# A minibinder on the helical face of a UPF0147 protein

The target, UPF0147 protein KGY66_07345 from a Thermoplasmatota archaeon: MTDVDEKLKDVCKLMDEIKEDNSIPRNIREGADECNELLLESNDELDVRIASSIFKLQDLADDPNIPLHGRTLIWNVISKLESIKEEESS

The starting design, an 80-residue minibinder: SEEEEERRRRRVSRMIRMHRSEIEEIREEFADEGDEETEEVIRILEFLLDLAEEAAEQGNYKLANRYISSLLDEMREFLR

Co-folded model of the target and the binder:
């Protein structure tokens, strides 16, 4: 198990808080699930998987129906993905 | 590379502006509670964001991102 795989799993655990929170609209919860699939199950290169996930997450954060705590969770996920990307590019 | 640094700078600047707006949303949403915990959290969030902004102005985007990460952890815990 690689260090990157551990970091991605930790991010996906945080994303599970979005998926399991019924106060967050369903389309947003489904979008978070799609991001987990991109991060864990895609055959693409790591930087492509991270970039695609961040792009989707930013769109979800812009949804006017998202509650503040849900938007904060999304940005927390984005921040952790950016950190992984930064560490792997050095 | 200079292009990568500029991208980091723009991203960090955008995040700082956005998170200041989110702190204001917290202030407005919890304005009438007046409890000590809410006031303390707001002070911590603003302090971390000020540190992130100062670090970014000095070109230390890695440190700025660490302060932003800490800010988001605090915000998440408060809003949980």

The site was a helical surface of the target, running mainly from L68 to E86, with E17 alongside. Binder helix 1 laid M18 and H19 against target W75 and formed salt bridges with target R71, E82 and E86. Binder helix 3 set L72 against target W75 and N76, and L79 against target L68 and H69, while binder R76 and R80 paired with target E17.

All structures and outcomes here, whether gains, losses or ties, were computational estimates rather than measurements. Each round modified the working design, meaning the best design up to that point.

## Around target L68 and E17

In round 1, E25R/E29M left the binder's predicted hold looser than the starting design's. Binder E25 had rested on target L68 and formed a salt bridge with target R71, while binder E29 only grazed that leucine. The variant could not be placed reliably. Setting one arginine opposite another was a plausible cause, though the methionine was not tested separately.

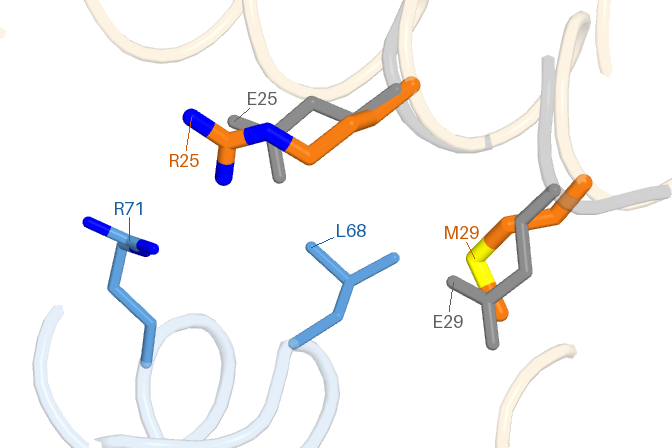
Binder substitutions E25R/E29M near target L68 and R71, with old side chains in gray, new ones in orange and target residues in blue. Here and below, any dashes link polar atoms that lie close in one sampled model; only those that persist from model to model count as bonds in the text.

With E25D/L79I in round 2, the working design was expected to remain the better binder. Again the model settled on no trustworthy arrangement. Aspartate kept the charge but may have fallen short of target R71, and isoleucine, branching closer to the backbone, may have fitted target L68 and H69 less well than leucine.

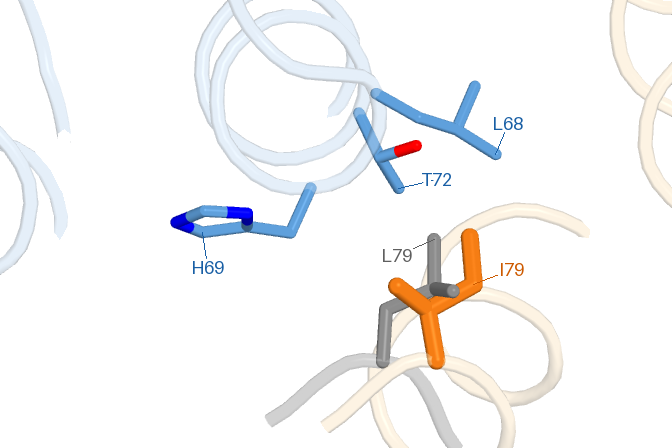
Binder L79I beside target L68, H69 and T72.

Round 3 brought D73H/R76A, probably a weaker binder by prediction. Binder R76 had lain against target L14 and L73 and paired with target E17, whereas binder D73 merely brushed target N76 and K80. With no dependable complex to inspect, the loss could not be assigned to either substitution.

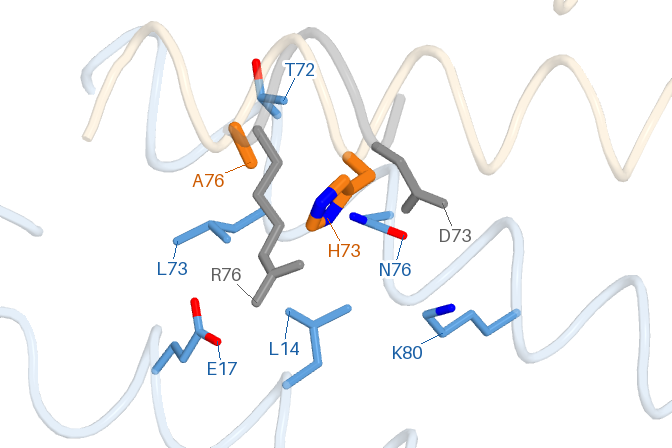
Binder D73H/R76A with target L14, E17, L73, N76 and K80.

## Target W75 to E86, and the rim at H69

In round 4, N65L/S69N tightened the predicted hold, and both substitutions entered the working design. Binder N65 had made no lasting contact, but leucine settled against target E82 and E86, whose side chains offer hydrocarbon stems beneath their charges. Binder S69 had hardly reached target S79; the longer asparagine hydrogen-bonded to target S79 and S83. Binder M15 also came to rest on target S79. Either substitution, or both, could have supplied the gain.

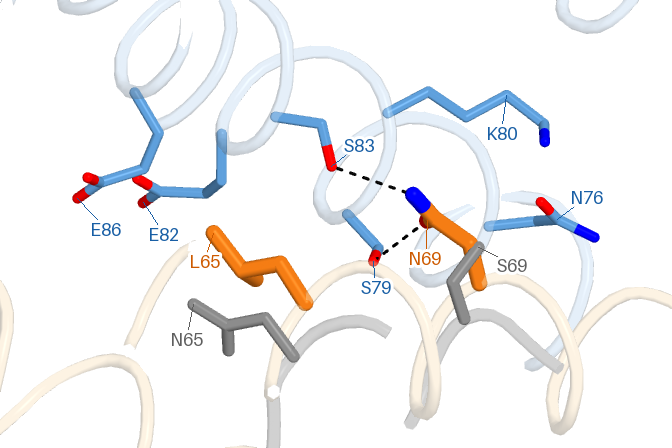
Binder N65L/S69N facing target S79, E82, S83 and E86.

Against M18L/I26F/Y61K/R80Y in round 5, the working design stayed ahead in predicted binding. Binder L18 kept the contact with target W75, and binder positions 26 and 61 remained marginal. Binder R80, by then only skimming target E17, gave way to a tyrosine that hydrogen-bonded to target D21 and leaned on target H69 and L73. Binder R76 added a hydrogen bond to target N76. These extra contacts did not explain the decline.

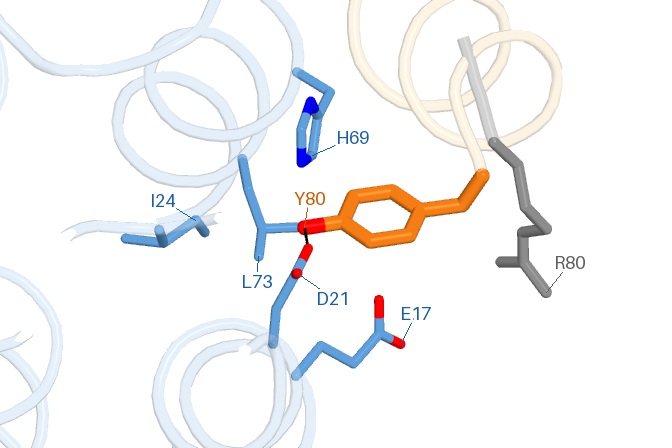
Binder R80Y among target E17, D21, H69 and L73.

Round 6 introduced M18K/M75A, predicted to bind more tightly, and the pair was kept. Like methionine, lysine laid its long chain against target W75, but it added a salt bridge to target D62. Alanine largely gave up the contact of binder M75 with target T72. Elsewhere, binder M15 reached target E82 and binder N69 hydrogen-bonded to the backbone of target K80, while binder R8 lost its packing against target E86. The individual contributions were not separated.

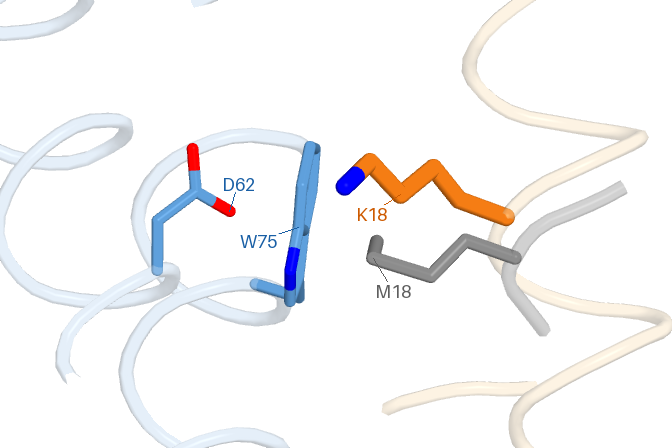
Binder M18K beside target D62 and W75.

## The central helix, from target L68 to S79

In round 7, M15Y/L79D left the modelled hold far looser, with no credible bound arrangement. Binder M15 had fitted against target S79 and E82, and binder L79 against target L68, H69 and T72. A rigid ring may have crowded the first spot, and aspartate would have pushed a charge into the partly nonpolar second.

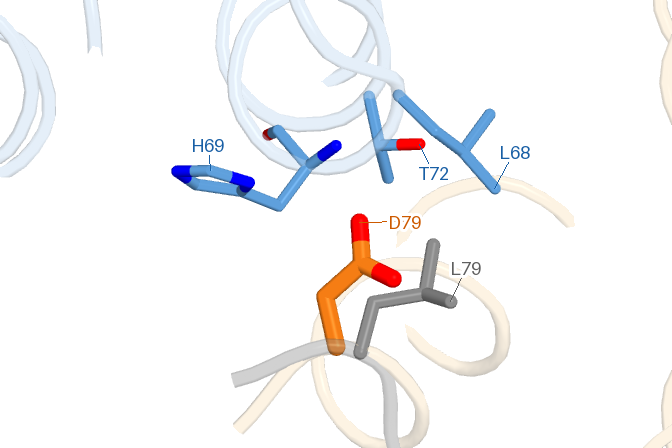
Binder L79D beside target L68, H69 and T72.

With L72S/R76W in round 8, the working design remained much the better predicted binder. The variant's position on the target was uncertain. Serine removed most of the hydrocarbon that binder L72 had pressed against target W75 and N76. Tryptophan brought a broad ring and could not reproduce binder R76's salt bridge with target E17. Either could have contributed.

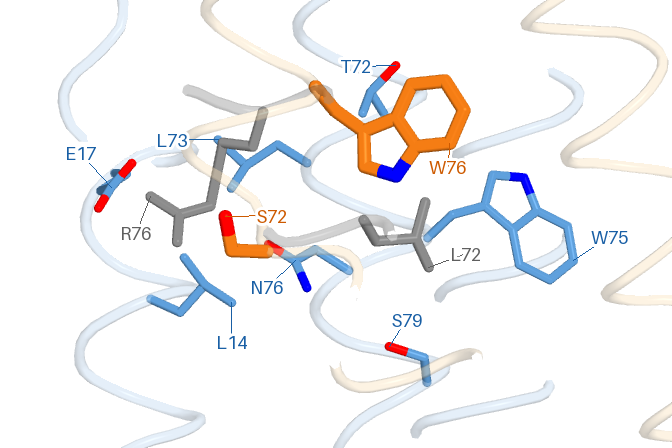
Binder L72S/R76W overlaid on the earlier design's pose, near target E17, L73, W75 and N76.

Round 9 tested L72V alone, and the prediction was far weaker binding. Valine still touched target N76 but no longer reached target W75, and binder R76 lost its hydrogen bond to target N76. Because both side chains are nonpolar, the result suggested that leucine's length and shape mattered, beyond hydrophobicity alone.

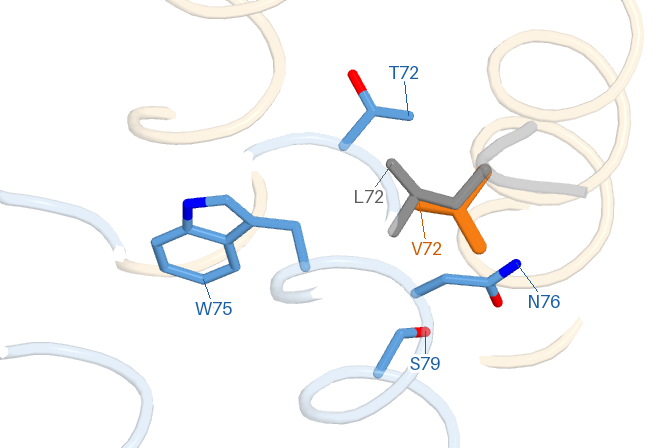
Binder L72V with target T72, W75, N76 and S79.

In round 10, E25P greatly loosened the predicted hold, and no reliable complex emerged. The substitution removed binder E25's salt bridge with target R71. Proline also lacks the backbone NH that a helix uses for hydrogen bonding, so the loss may have reflected a distorted helix 1 as well as the missing charge.

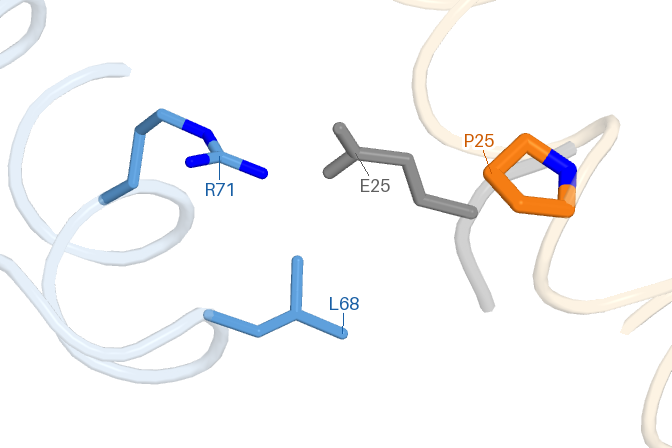
Binder E25P overlaid on the earlier design's pose, near target L68 and R71.

Against L72D/L79P in round 11, the working design was computed to be by far the better binder. The variant could not be docked with any certainty. Aspartate put a charge where binder L72 had met target W75, and proline replaced the leucine covering target L68, H69 and T72, possibly disturbing the end of binder helix 3 too.

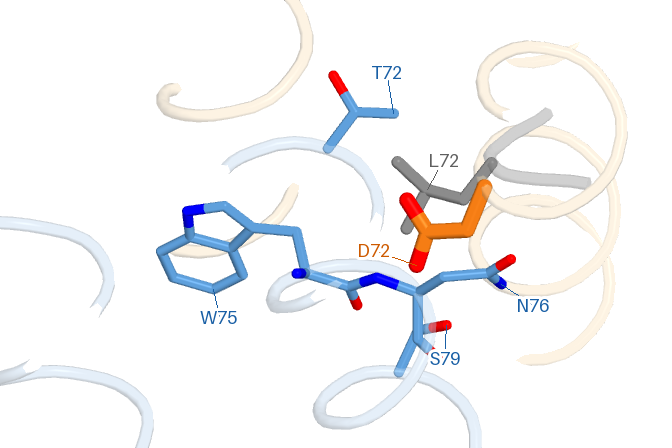
Binder L72D overlaid on the earlier design's pose, near target T72, W75, N76 and S79.

Round 12 made the charge reversal K18E, probably weaker in the model than the working design. Glutamate still lay against target W75, but the salt bridge with target D62 vanished. Binder N69 also lost its packing against target K80, and binder R76 its hydrogen bond to target N76. The likely lesson was that an acid suited this position poorly, with target D62 nearby.

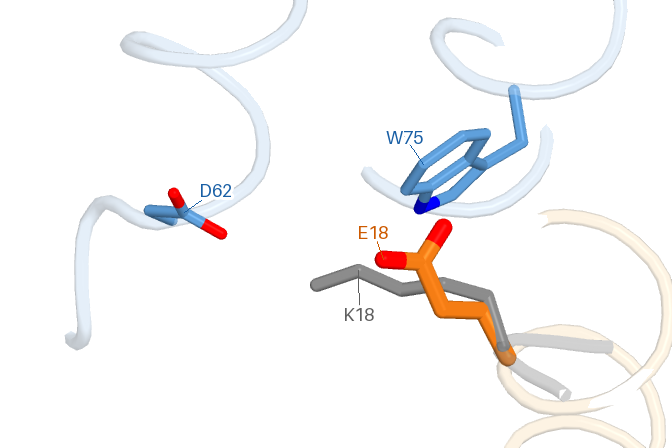
Binder K18E beside target D62 and W75.

In round 13, R76V left the predicted hold tighter and was adopted. Arginine had stretched to target L14 and E17, besides touching target L73 and hydrogen-bonding to target N76. Valine nestled locally against target T72, L73 and N76. This lone substitution showed that the salt bridge was dispensable in the model, perhaps because a compact residue fitted between the helices more easily than a long, flexible one.

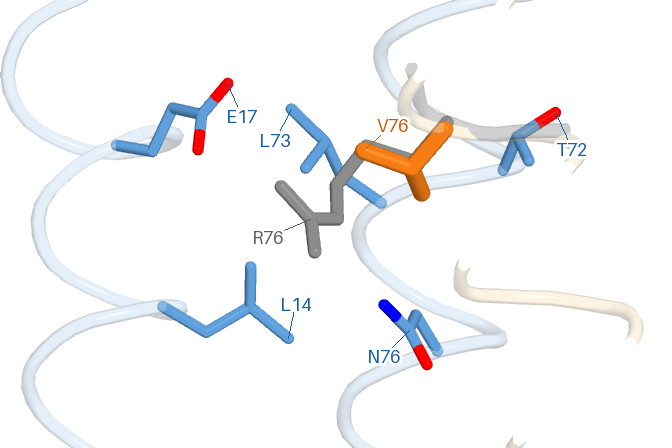
Binder R76V among target L14, E17, T72, L73 and N76.

## The flanks at target E82 and R71

With L65M/L79G in round 14, the working design kept a large predicted lead. Binder L65 had covered target E82, S83 and E86, and binder L79 target L68, H69 and T72; the variant had no well-defined placement. Glycine, which has no side chain and favors helices poorly, seemed the likelier culprit, but methionine was not cleared.

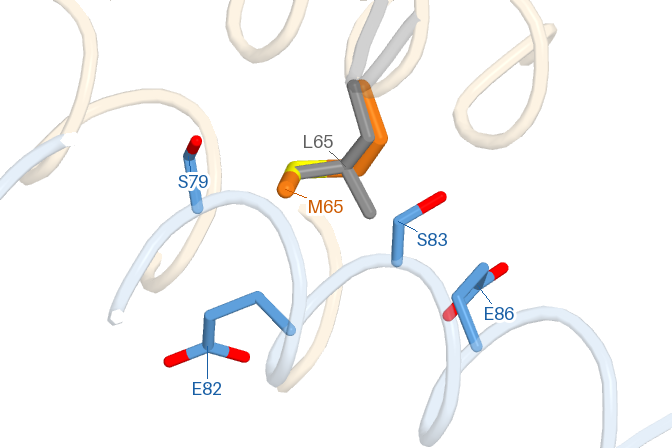
Binder L65M overlaid on the earlier design's pose, near target S79, E82, S83 and E86.

Round 15 paired E22Q/L72F, predicted to bind far more loosely. The binder took up a different position, in which neither new residue kept a stable contact. Glutamine could not form binder E22's salt bridge with target R71, and phenylalanine may have been too bulky for leucine's place against target W75 and N76.

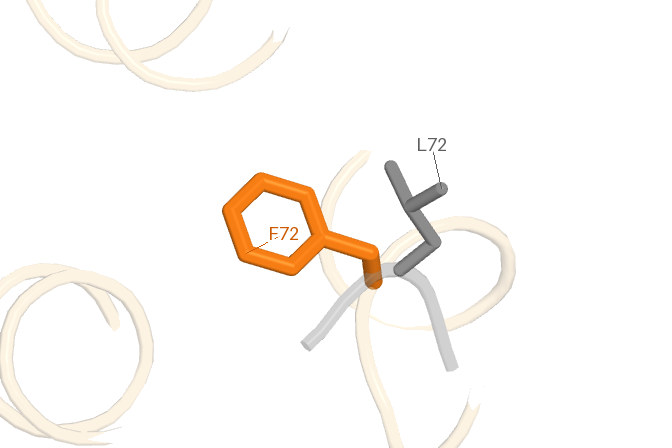
Binder L72F, with the earlier binder overlaid on the variant's pose and no target residues drawn.

In round 16, E22S/E25R loosened the predicted hold. Both binder glutamates had formed salt bridges with target R71, and neither replacement engaged the target consistently. Target R71 was thus stripped of these acidic partners and offered a like charge instead, a reasonable explanation for the loss.

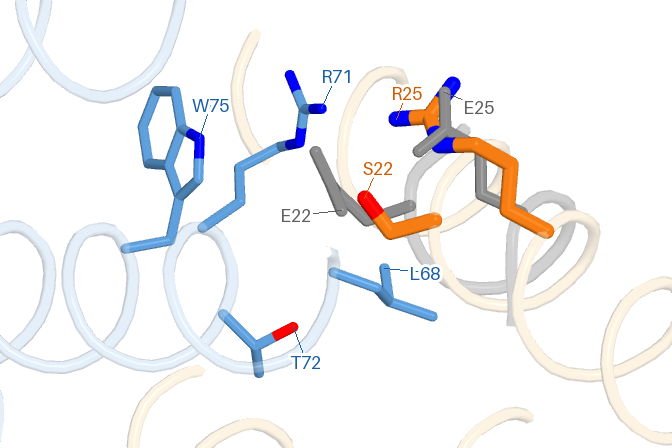
Binder E22S/E25R near target L68, R71, T72 and W75.

With E22L/E29K/T38A/V76S in round 17, the working design was outperformed in predicted binding, and all four substitutions were carried forward. Binder S76 traded valine's packing for a hydrogen bond to target N76, and binder L72 regained a backbone hydrogen bond to the same residue. Binder L22 gave up the salt bridge with target R71 and only brushed target L68 and T72. Binder K29 had less contact with target L68 than glutamate had, and binder position 38 stayed off the interface. The bonds to target N76 may have helped, but no substitution was isolated.

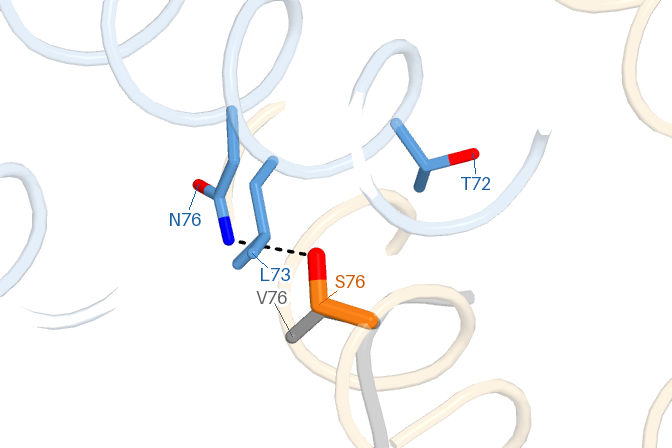
Binder V76S beside target T72, L73 and N76.

Round 18 tried K18M/Y61F, probably indistinguishable in predicted binding, so the working design stood. Binder K18 was by then touching target W75 without its bridge to target D62, and methionine made the same contact. Binder position 61 scarcely met target E86 with either ring. A positive charge at binder position 18 therefore appeared optional in this setting.

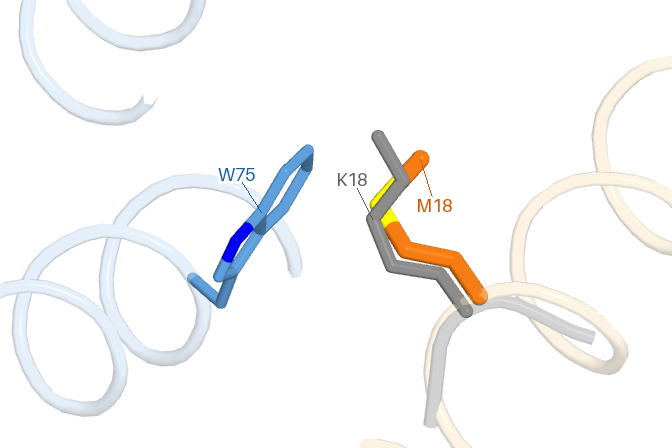
Binder K18M against target W75.

## The whole interface

The best design overall was the one from round 17: SEEEEERRRRRVSRMIRKHRSLIEEIREKFADEGDEEAEEVIRILEFLLDLAEEAAEQGNYKLALRYINSLLDEASEFLR

It differed from the start by M18K/E22L/E29K/T38A/N65L/S69N/M75A/R76S. Its predicted binding was far better, and its interface was modelled with confidence.

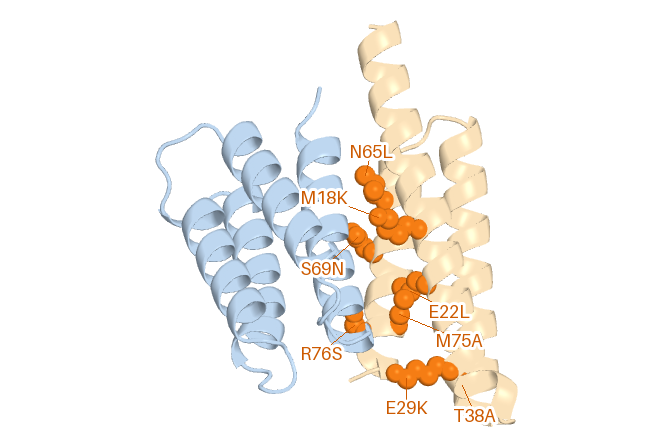
The final complex, with the target in pale blue, the binder in pale orange and side chains that differ from the start as orange spheres.

The predictions favored leucine at binder position 72, against target W75 and N76, where even valine was a large setback. They also favored keeping binder L79 against target L68, H69 and T72, although its replacements always came with other substitutions. Binder position 18 did well with a long lysine or methionine against target W75, and worse with an acid.

Around this center, the models preferred binder E25 opposite target R71, while the glutamate at binder position 22 could be spared. Binder position 76 did well with compact valine or serine near target N76, though alanine had lost when paired with D73H. Binder L65 and N69, favored as a pair, provided nonpolar packing and hydrogen bonds along target S79 to E86. In the final model, binder R8 and R11 paired with the target's E82/E86 patch, binder D73 with target K80, and binder R80 with target E17.

The predictions argued against shrinking, enlarging or charging binder L72, placing proline in the contacting helices, and facing target R71 with another arginine.